# Tuning a minibinder against a SpoIIAA-like protein

The target is a SpoIIAA-like protein from Hymenobacter.

Target sequence: MNSLPLAKETLYFQSAVGKLYYHPSGFVRLAWSAEPASLELIKSFYEQVLALLLNSNARKILSEHGGRAPLTGSAQQWIIESWLPRAMSQARTRHCAIVEGANPLHRLSTQSVLSVAPSDFISQRFSTNEAAEQWLVKIAI

Starting binder sequence: GEEEEEEEDERELRRMLKAFLENFREIIREGEENGVSPDEVRDVLIGFIKRFLRKMKKFMKKRRERQ

Computed backbone of the complex, before any changes:
């Protein structure tokens, strides 16, 4: 057997936007669907992410982008100006591993949003879930 | 004191502008490497510029409030 048994994740929430899991290694995982979604559904999904971070005491995020297109500018602005500051202050979130999706416009757009995030919010992009998970697990929080 | 705070604010501003320019160039480079159309790159850059300007506005507001 070339792989070890992995601890089971718990599905916390799902919607047309995607699925949200708690990983017992101390991070939350966002598995984004490729379906377009309204601003209200995007906000609702992110509020569930914040709730899970708070309820589980996790401080780290793994975001799998899959095949989705970029979020709208209004969603991106809301994430940066409203959601992220709350995640950082309330849940003490400081790390986000991004598993890059197949859509190159989404990858470029994600880079542009993260480049204006606060300097103490650390994000890194990965091509695989395994690399992203390894990076998050090595962070001692 | 006040003079040391102003020097630190100037260093932070220079770091922000340097990072902005580096990221601006990187967005263009990655767009070209990944076959993103010029119109799509432009739209990403416009959003990036708008977000940076909002970040700058907040920085300047905080600076004024300390004085």
């Amino acid at each position: 057997m070339n792989s070890l048994p992995l601890a089971k994740e718990t599905l916390y929430f799902q919607s047309a936007v995607g699925k949200l899991y708690y990983h017992p290694s101390g991070f939350v995982r966002l598995a984004w669907s490729a379906e377009p979604a309204s601003l209200e559904l995007i906000k609702s999904f992110y509020e569930q992410v914040l709730a899970l971070l708070l309820n589980s005491n996790a401080r780290k995020i793994l975001s799998e982008h899959g095949g989705r297109a970029p979020l709208t500018g209004s969603a991106q602005q809301w994430i940066i100006e409203s959601w992220l500051p709350r995640a950082m202050s309330q849940a003490r979130t400081r790390h986000c591993a991004i598993v890059e999706g197949a859509n190159p416009l989404h990858r470029l757009s994600t880079q542009s949003v993260l480049s204006v995030a606060p300097s103490d919010f650390i994000s890194q992009r990965f091509s695989t879930n395994e690399a992203a998970e390894q990076w998050l697990v090595k962070i001692a929080i | 004191g006040e003079e040391e705070e102003e020097e630190e604010d100037e260093r932070e501003l220079r770091r922000m502008l340097k990072a902005f320019l580096e990221n601006f160039r990187e967005i263009i480079r990655e767009g070209e490497e990944n076959g993103v159309s010029p119109d799509e790159v432009r739209d990403v850059l416009i959003g990036f510029i708008k977000r940076f300007l909002r970040k700058m506005k907040k920085f300047m507001k905080k600076r004024r409030e300390r004085q």

Every structure and outcome here is a computer prediction, untested by experiment.

## Charged side chains on both helices

The first mutant carries R51K. In the starting design, our initial lead, Arg51 on the binder's second helix hydrogen-bonds to the target's Gln76 and Ser112 and rests against its Val113 and Val116. Our model suggests that R51K makes little difference to recognition of the target. Lysine gives up the Ser112 bond but adds packing with the target's Gln76 and Ile80, while binder Phe48 picks up target Ser115. The gains and losses may cancel, and the lead stays.

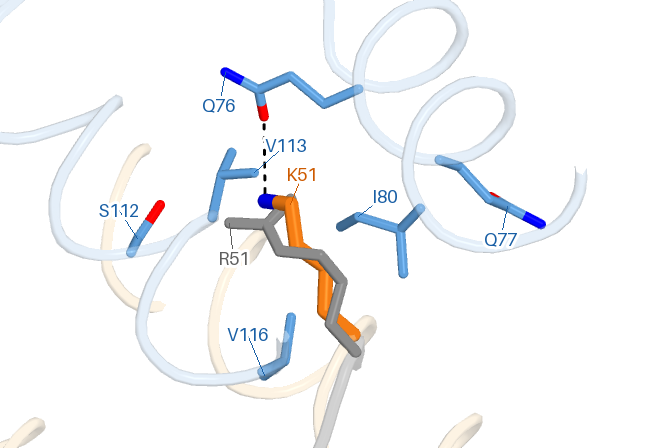
R51K, with the old side chain in gray, the new one in orange, and target residues including Gln76, Ile80 and Ser112 in blue. In every panel, a dashed line is a polar contact in that particular model; the text goes by what most predictions agree on, which may be fewer bonds.

E40R reverses the charge of binder Glu40, which lies against target Leu105 from the second helix. Versus the current lead, this mutant is probably the weaker binder. Arginine still touches Leu105, so the contacts do not explain the drop.

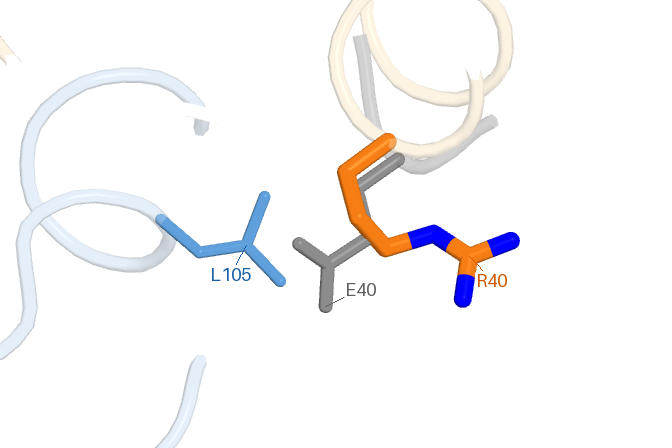
E40R beside the target's Leu105.

On the binder's first helix, E30Q neutralizes Glu30, which forms a salt bridge with target Arg125. If this mutation is made, binding is likely to be poorer. Glutamine only grazes the target's Leu108 and Gln111, and binder Arg51 loses touch with target Val113. Since glutamine is about the size of glutamate, the missing charge is the likely cause.

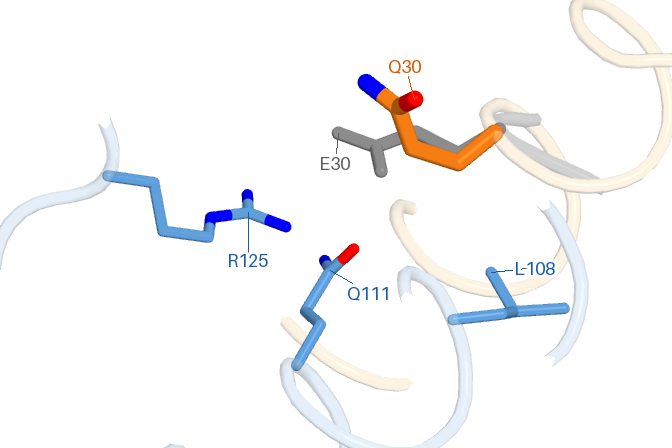
E30Q with the target's Leu108, Gln111 and Arg125.

## Along the target helix from Leu108 to Val116

I27T puts a smaller, polar residue in place of binder Ile27, which sits on the first helix against the target's Leu108 and Ser112. Predicted affinity goes down sharply. The model cannot place this mutant reliably, so there are no new contacts to read. Isoleucine may supply hydrophobic bulk that threonine lacks.

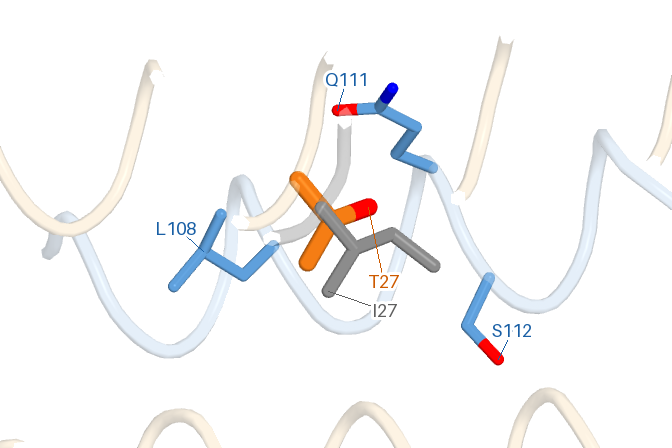
I27T near the target's Leu108, Gln111 and Ser112.

F52I changes Phe52, on the binder's second helix, which only brushes target Val116. Our model suggests that F52I greatly hinders recognition of the target. No trustworthy bound arrangement emerges. Perhaps the site accommodates a flat ring better than a side chain that branches next to the backbone.

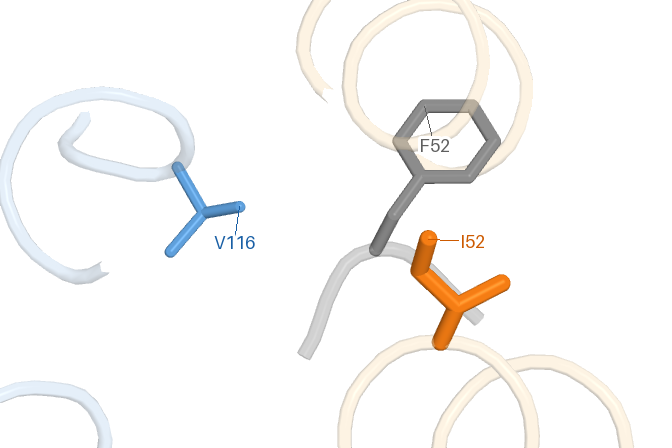
F52I beside the target's Val116.

F52H replaces the same lightly engaged phenylalanine with histidine. Versus the current lead, this mutant is probably a far stronger binder. His52 hydrogen-bonds to target Ser115 and nestles against both it and Val116. Binder Asn23 and Glu26 also gain hydrogen bonds to target Gln111.

Some contacts go: binder Ile27 leaves target Leu108, binder Phe48 leaves target Val116, and binder Arg54 loses its hydrogen bond to target Gln77. The likely advantage is that histidine keeps a flat ring while offering a polar partner to the serine hydroxyl. F52H becomes the current lead.

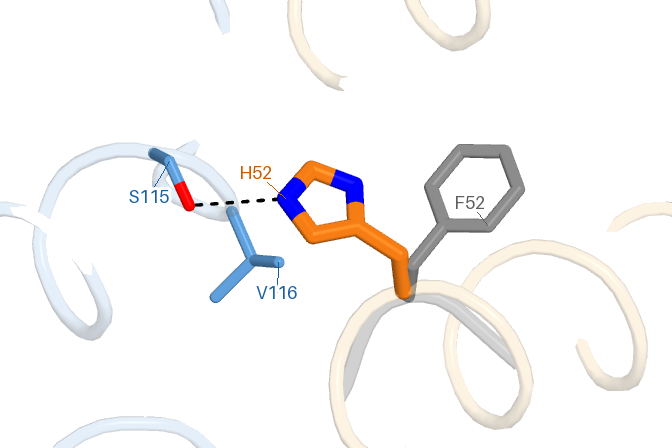
F52H with the target's Ser115 and Val116.

The next mutant combines R51L with the reversal H52F. In the lead, Arg51 hydrogen-bonds to the target's Gln76 and Ser112, and His52 to its Ser115. With both mutations, binding is likely to be much poorer. Leu51 touches the target's Gln76, Gln77, Ser112, Val113 and Val116, but its side chain cannot hydrogen-bond, and Phe52 again just skims Val116. Binder Glu26 also loses its bond to target Gln111. Lost polar contacts are a plausible cause, though this comparison cannot divide the blame between the mutations.

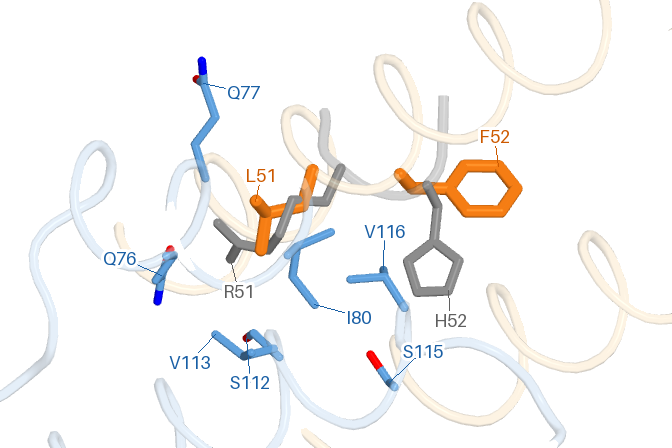
R51L and H52F among target residues including Gln76, Ser112, Ser115 and Val116.

I27S shrinks binder Ile27, which in the current lead leans on target Ser112. Predicted affinity falls steeply. As with threonine, the model finds no dependable placement. Both results suggest that small polar residues suit this position poorly, whether isoleucine matters for meeting the target or for supporting the binder's own fold.

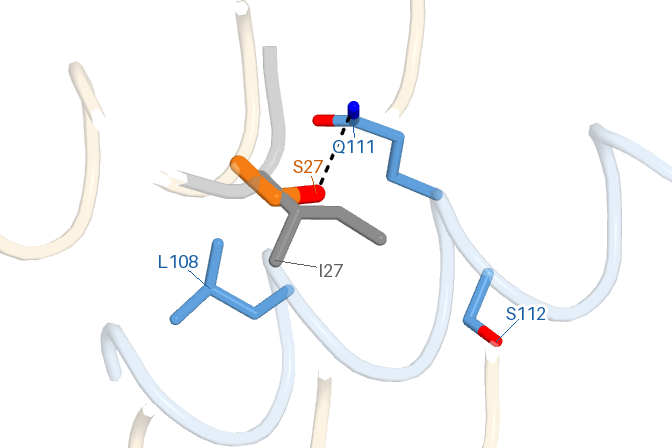
I27S near the target's Leu108, Gln111 and Ser112.

## The second helix near the target's Gln76 and Glu81

R54F puts an aromatic ring in place of binder Arg54, which touches target Gln77 and forms a salt bridge with target Glu81. Our model suggests that R54F hinders recognition. Phenylalanine finds no lasting contact, and the salt bridge from binder Lys58 to Glu81 disappears too. This acidic spot appears to prefer a positive partner.

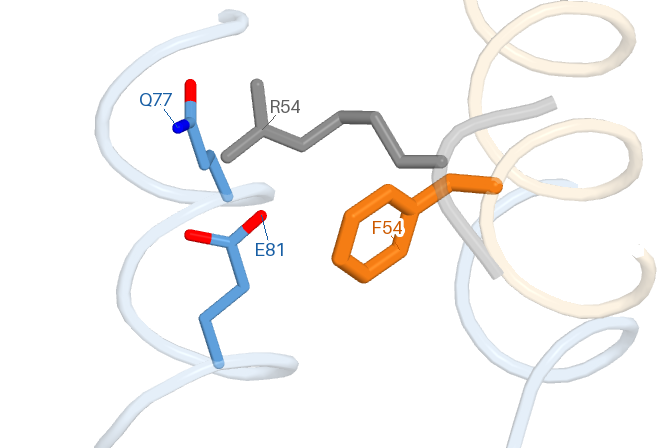
R54F with the target's Gln77 and Glu81.

R51K now returns alongside His52. Here binder Arg51 hydrogen-bonds to the target's Gln76 and Ser112 and lies against its Gln76 and Val116. Versus the current lead, the lysine mutant is probably the stronger binder. Lys51 keeps those contacts and adds the target's Ile80 and Val113, although binder Ile27 slips away from Ser112.

In the starting design, the same mutation cost the Ser112 hydrogen bond. Gaining hydrophobic contact without that cost may explain the difference, a reminder that a mutation's value depends on its neighbors. The lead now carries R51K and F52H.

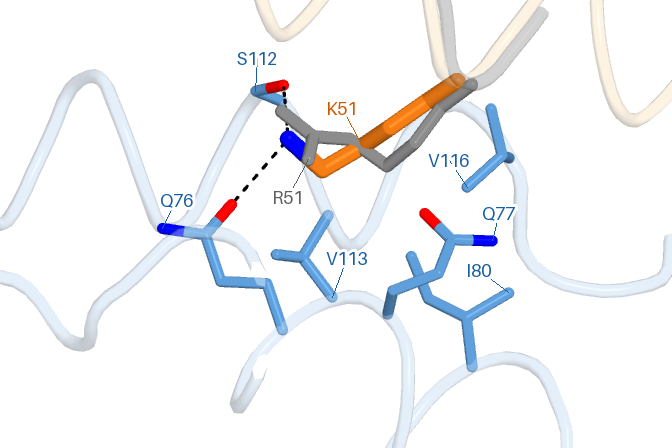
R51K among the target's Gln76, Gln77, Ile80, Ser112, Val113 and Val116.

K51L and K55R come together. Binder Lys51 makes the contacts just described, while binder Lys55 touches target Val116 and hydrogen-bonds to the target backbone at Val116 and Ala117. If both are made, binding is likely to be far poorer. Leu51 loses the hydrogen bonds along with the Ile80 and Val113 contacts, and Arg55 bonds to the backbone of target Ser115 instead. Either change could be responsible. Leucine at 51 has again appeared in a large predicted loss, but again with a companion mutation.

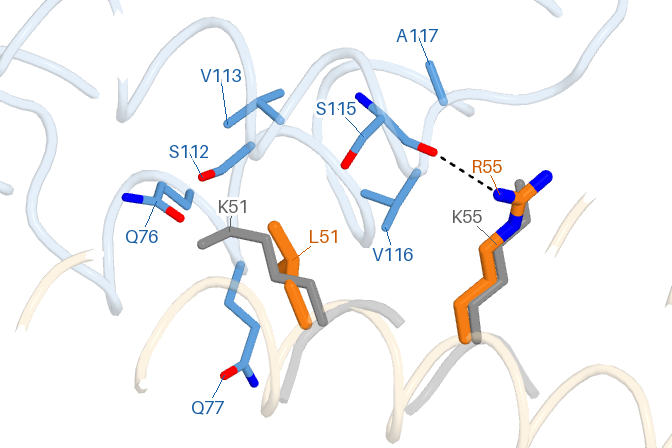
K51L and K55R with target residues including Gln76, Ser112, Ser115, Val116 and Ala117.

## Polar positions around the interface

A19K and N23T alter the binder's first helix. Ala19 scarcely reaches target Ser115, while Asn23 rests on that serine and hydrogen-bonds to target Gln111. Predicted affinity for the double mutant goes up. Lys19 and Thr23 both sit against Ser115, and position 23 gives up its Gln111 bond. Lysine's longer reach may help, but neither mutation is tested alone. Both join the current lead.

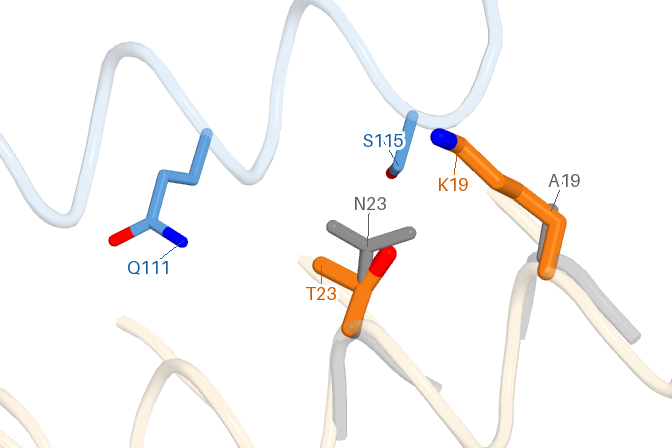
A19K and N23T with the target's Gln111 and Ser115.

E32K flips the charge of binder Glu32, a first-helix residue with no persistent target contact. Our model suggests that recognition is essentially unaffected. Lysine does not engage the target either, which probably explains the indifference. The lead keeps Glu32.

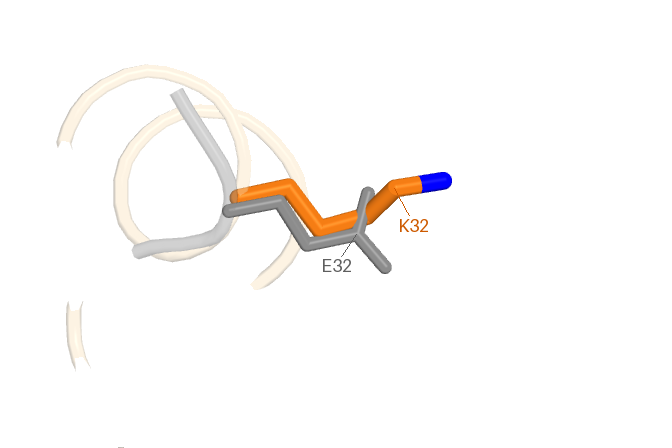
E32K, with no target residue close enough to be drawn.

K58R changes Lys58 on the binder's second helix, a salt-bridge partner of target Glu81. Versus the current lead, this mutant is probably about as good a binder. Arginine forms the same bridge, suggesting that either positive side chain will serve. Lys58 stays.

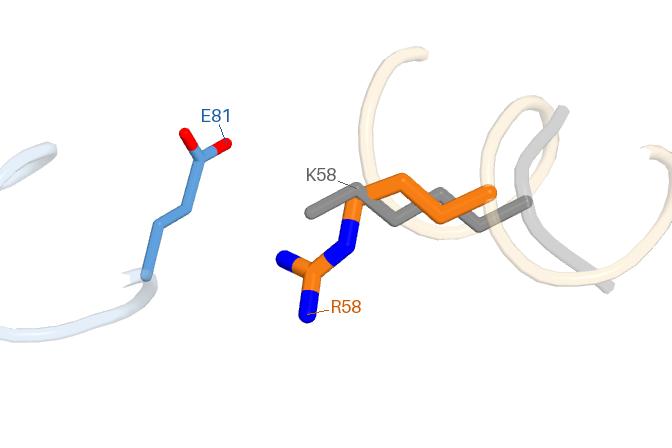
K58R beside the target's Glu81.

E26D shortens Glu26 on the binder's first helix, which hydrogen-bonds to target Gln111. If it is made, binding is likely to be comparable. Aspartate makes only glancing contact with Gln111, so that hydrogen bond seems to contribute little. The lead is unchanged.

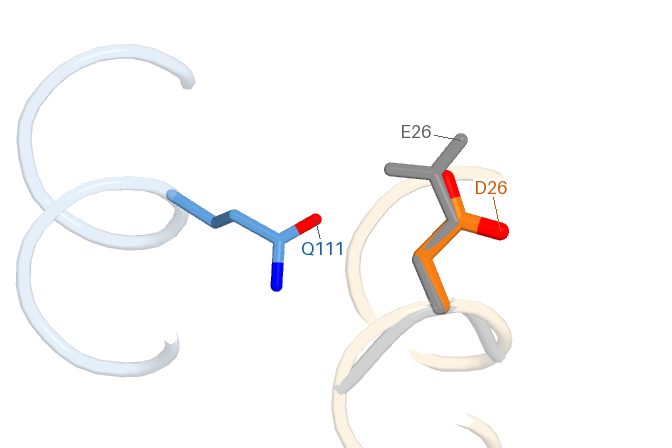
E26D beside the target's Gln111.

## The patch around the target's Leu108

V44L enlarges binder Val44, which meets target Leu108 from the second helix. Predicted affinity goes down. Leucine keeps that contact and also reaches target Ser109, but the extra bulk may crowd a space that valine already fills.

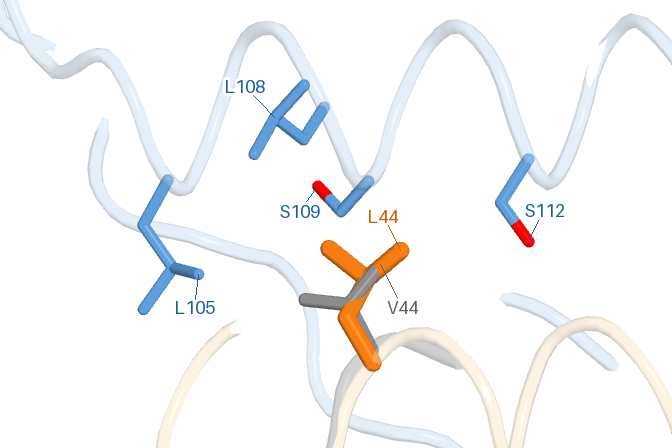
V44L with the target's Leu105, Leu108, Ser109 and Ser112.

V44F places a still larger side chain where binder Val44 touches target Leu108. Our model suggests that it severely hinders recognition. Phe44 contacts the target's Leu105, Leu108 and Ser109, and new salt bridges link binder Glu26 to target Arg125 and binder Glu30 to target Arg107. Yet binder Val36 loses target Leu108, and binder Lys51 loses target Val113. The ring probably pushes the binder into a less favorable fit, despite the added contacts.

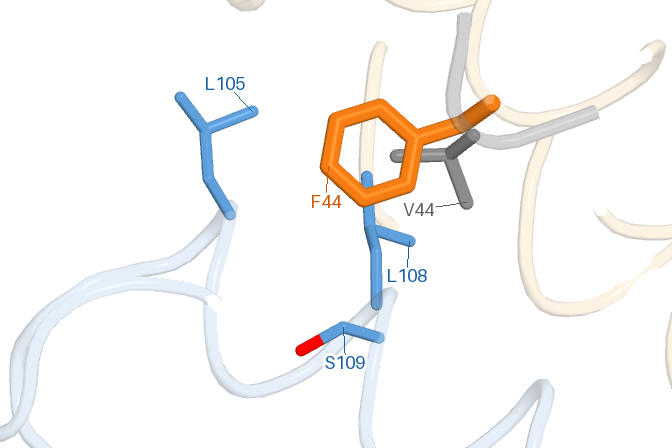
V44F with the target's Leu105, Leu108 and Ser109.

## The interface as a whole

The best design carries A19K, N23T, R51K and F52H. It is predicted to bind far better than the starting design, and its interface is modelled with confidence.

Final binder sequence: GEEEEEEEDERELRRMLKKFLETFREIIREGEENGVSPDEVRDVLIGFIKKHLRKMKKFMKKRRERQ

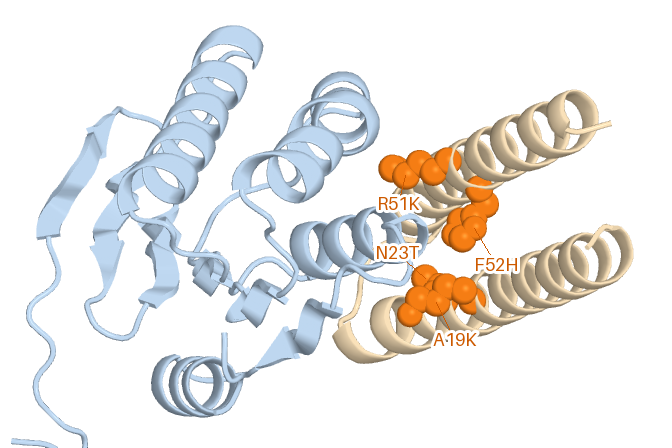
The final complex, with the target in pale blue, the binder in pale orange and the side chains that differ from the start as orange spheres.

The predictions favor a binder that combines hydrogen bonding with close packing. Histidine at binder position 52 gives the clearest gain, meeting the target's Ser115 and Val116. With it in place, lysine is preferred at 51, bonding to the target's Gln76 and Ser112 while lying along its Ile80, Val113 and Val116. Binder Lys55 holds the nearby target backbone, and binder Lys19 and Thr23 are favored as a pair beside target Ser115.

They also favor matched charges: glutamate at binder position 30 for target Arg125, and arginine at 54 with lysine or arginine at 58 for target Glu81. The binder's Ile27 and compact Val44 are best kept, while its positions 26 and 32 tolerate the swaps tried.

The binder changes that the predictions argue against are small polar residues at 27, loss of the charge at 30 or 54, arginine at 40, larger side chains at 44, and isoleucine or phenylalanine in place of His52. Leucine at 51 is also suspect, though it appears only in double mutants.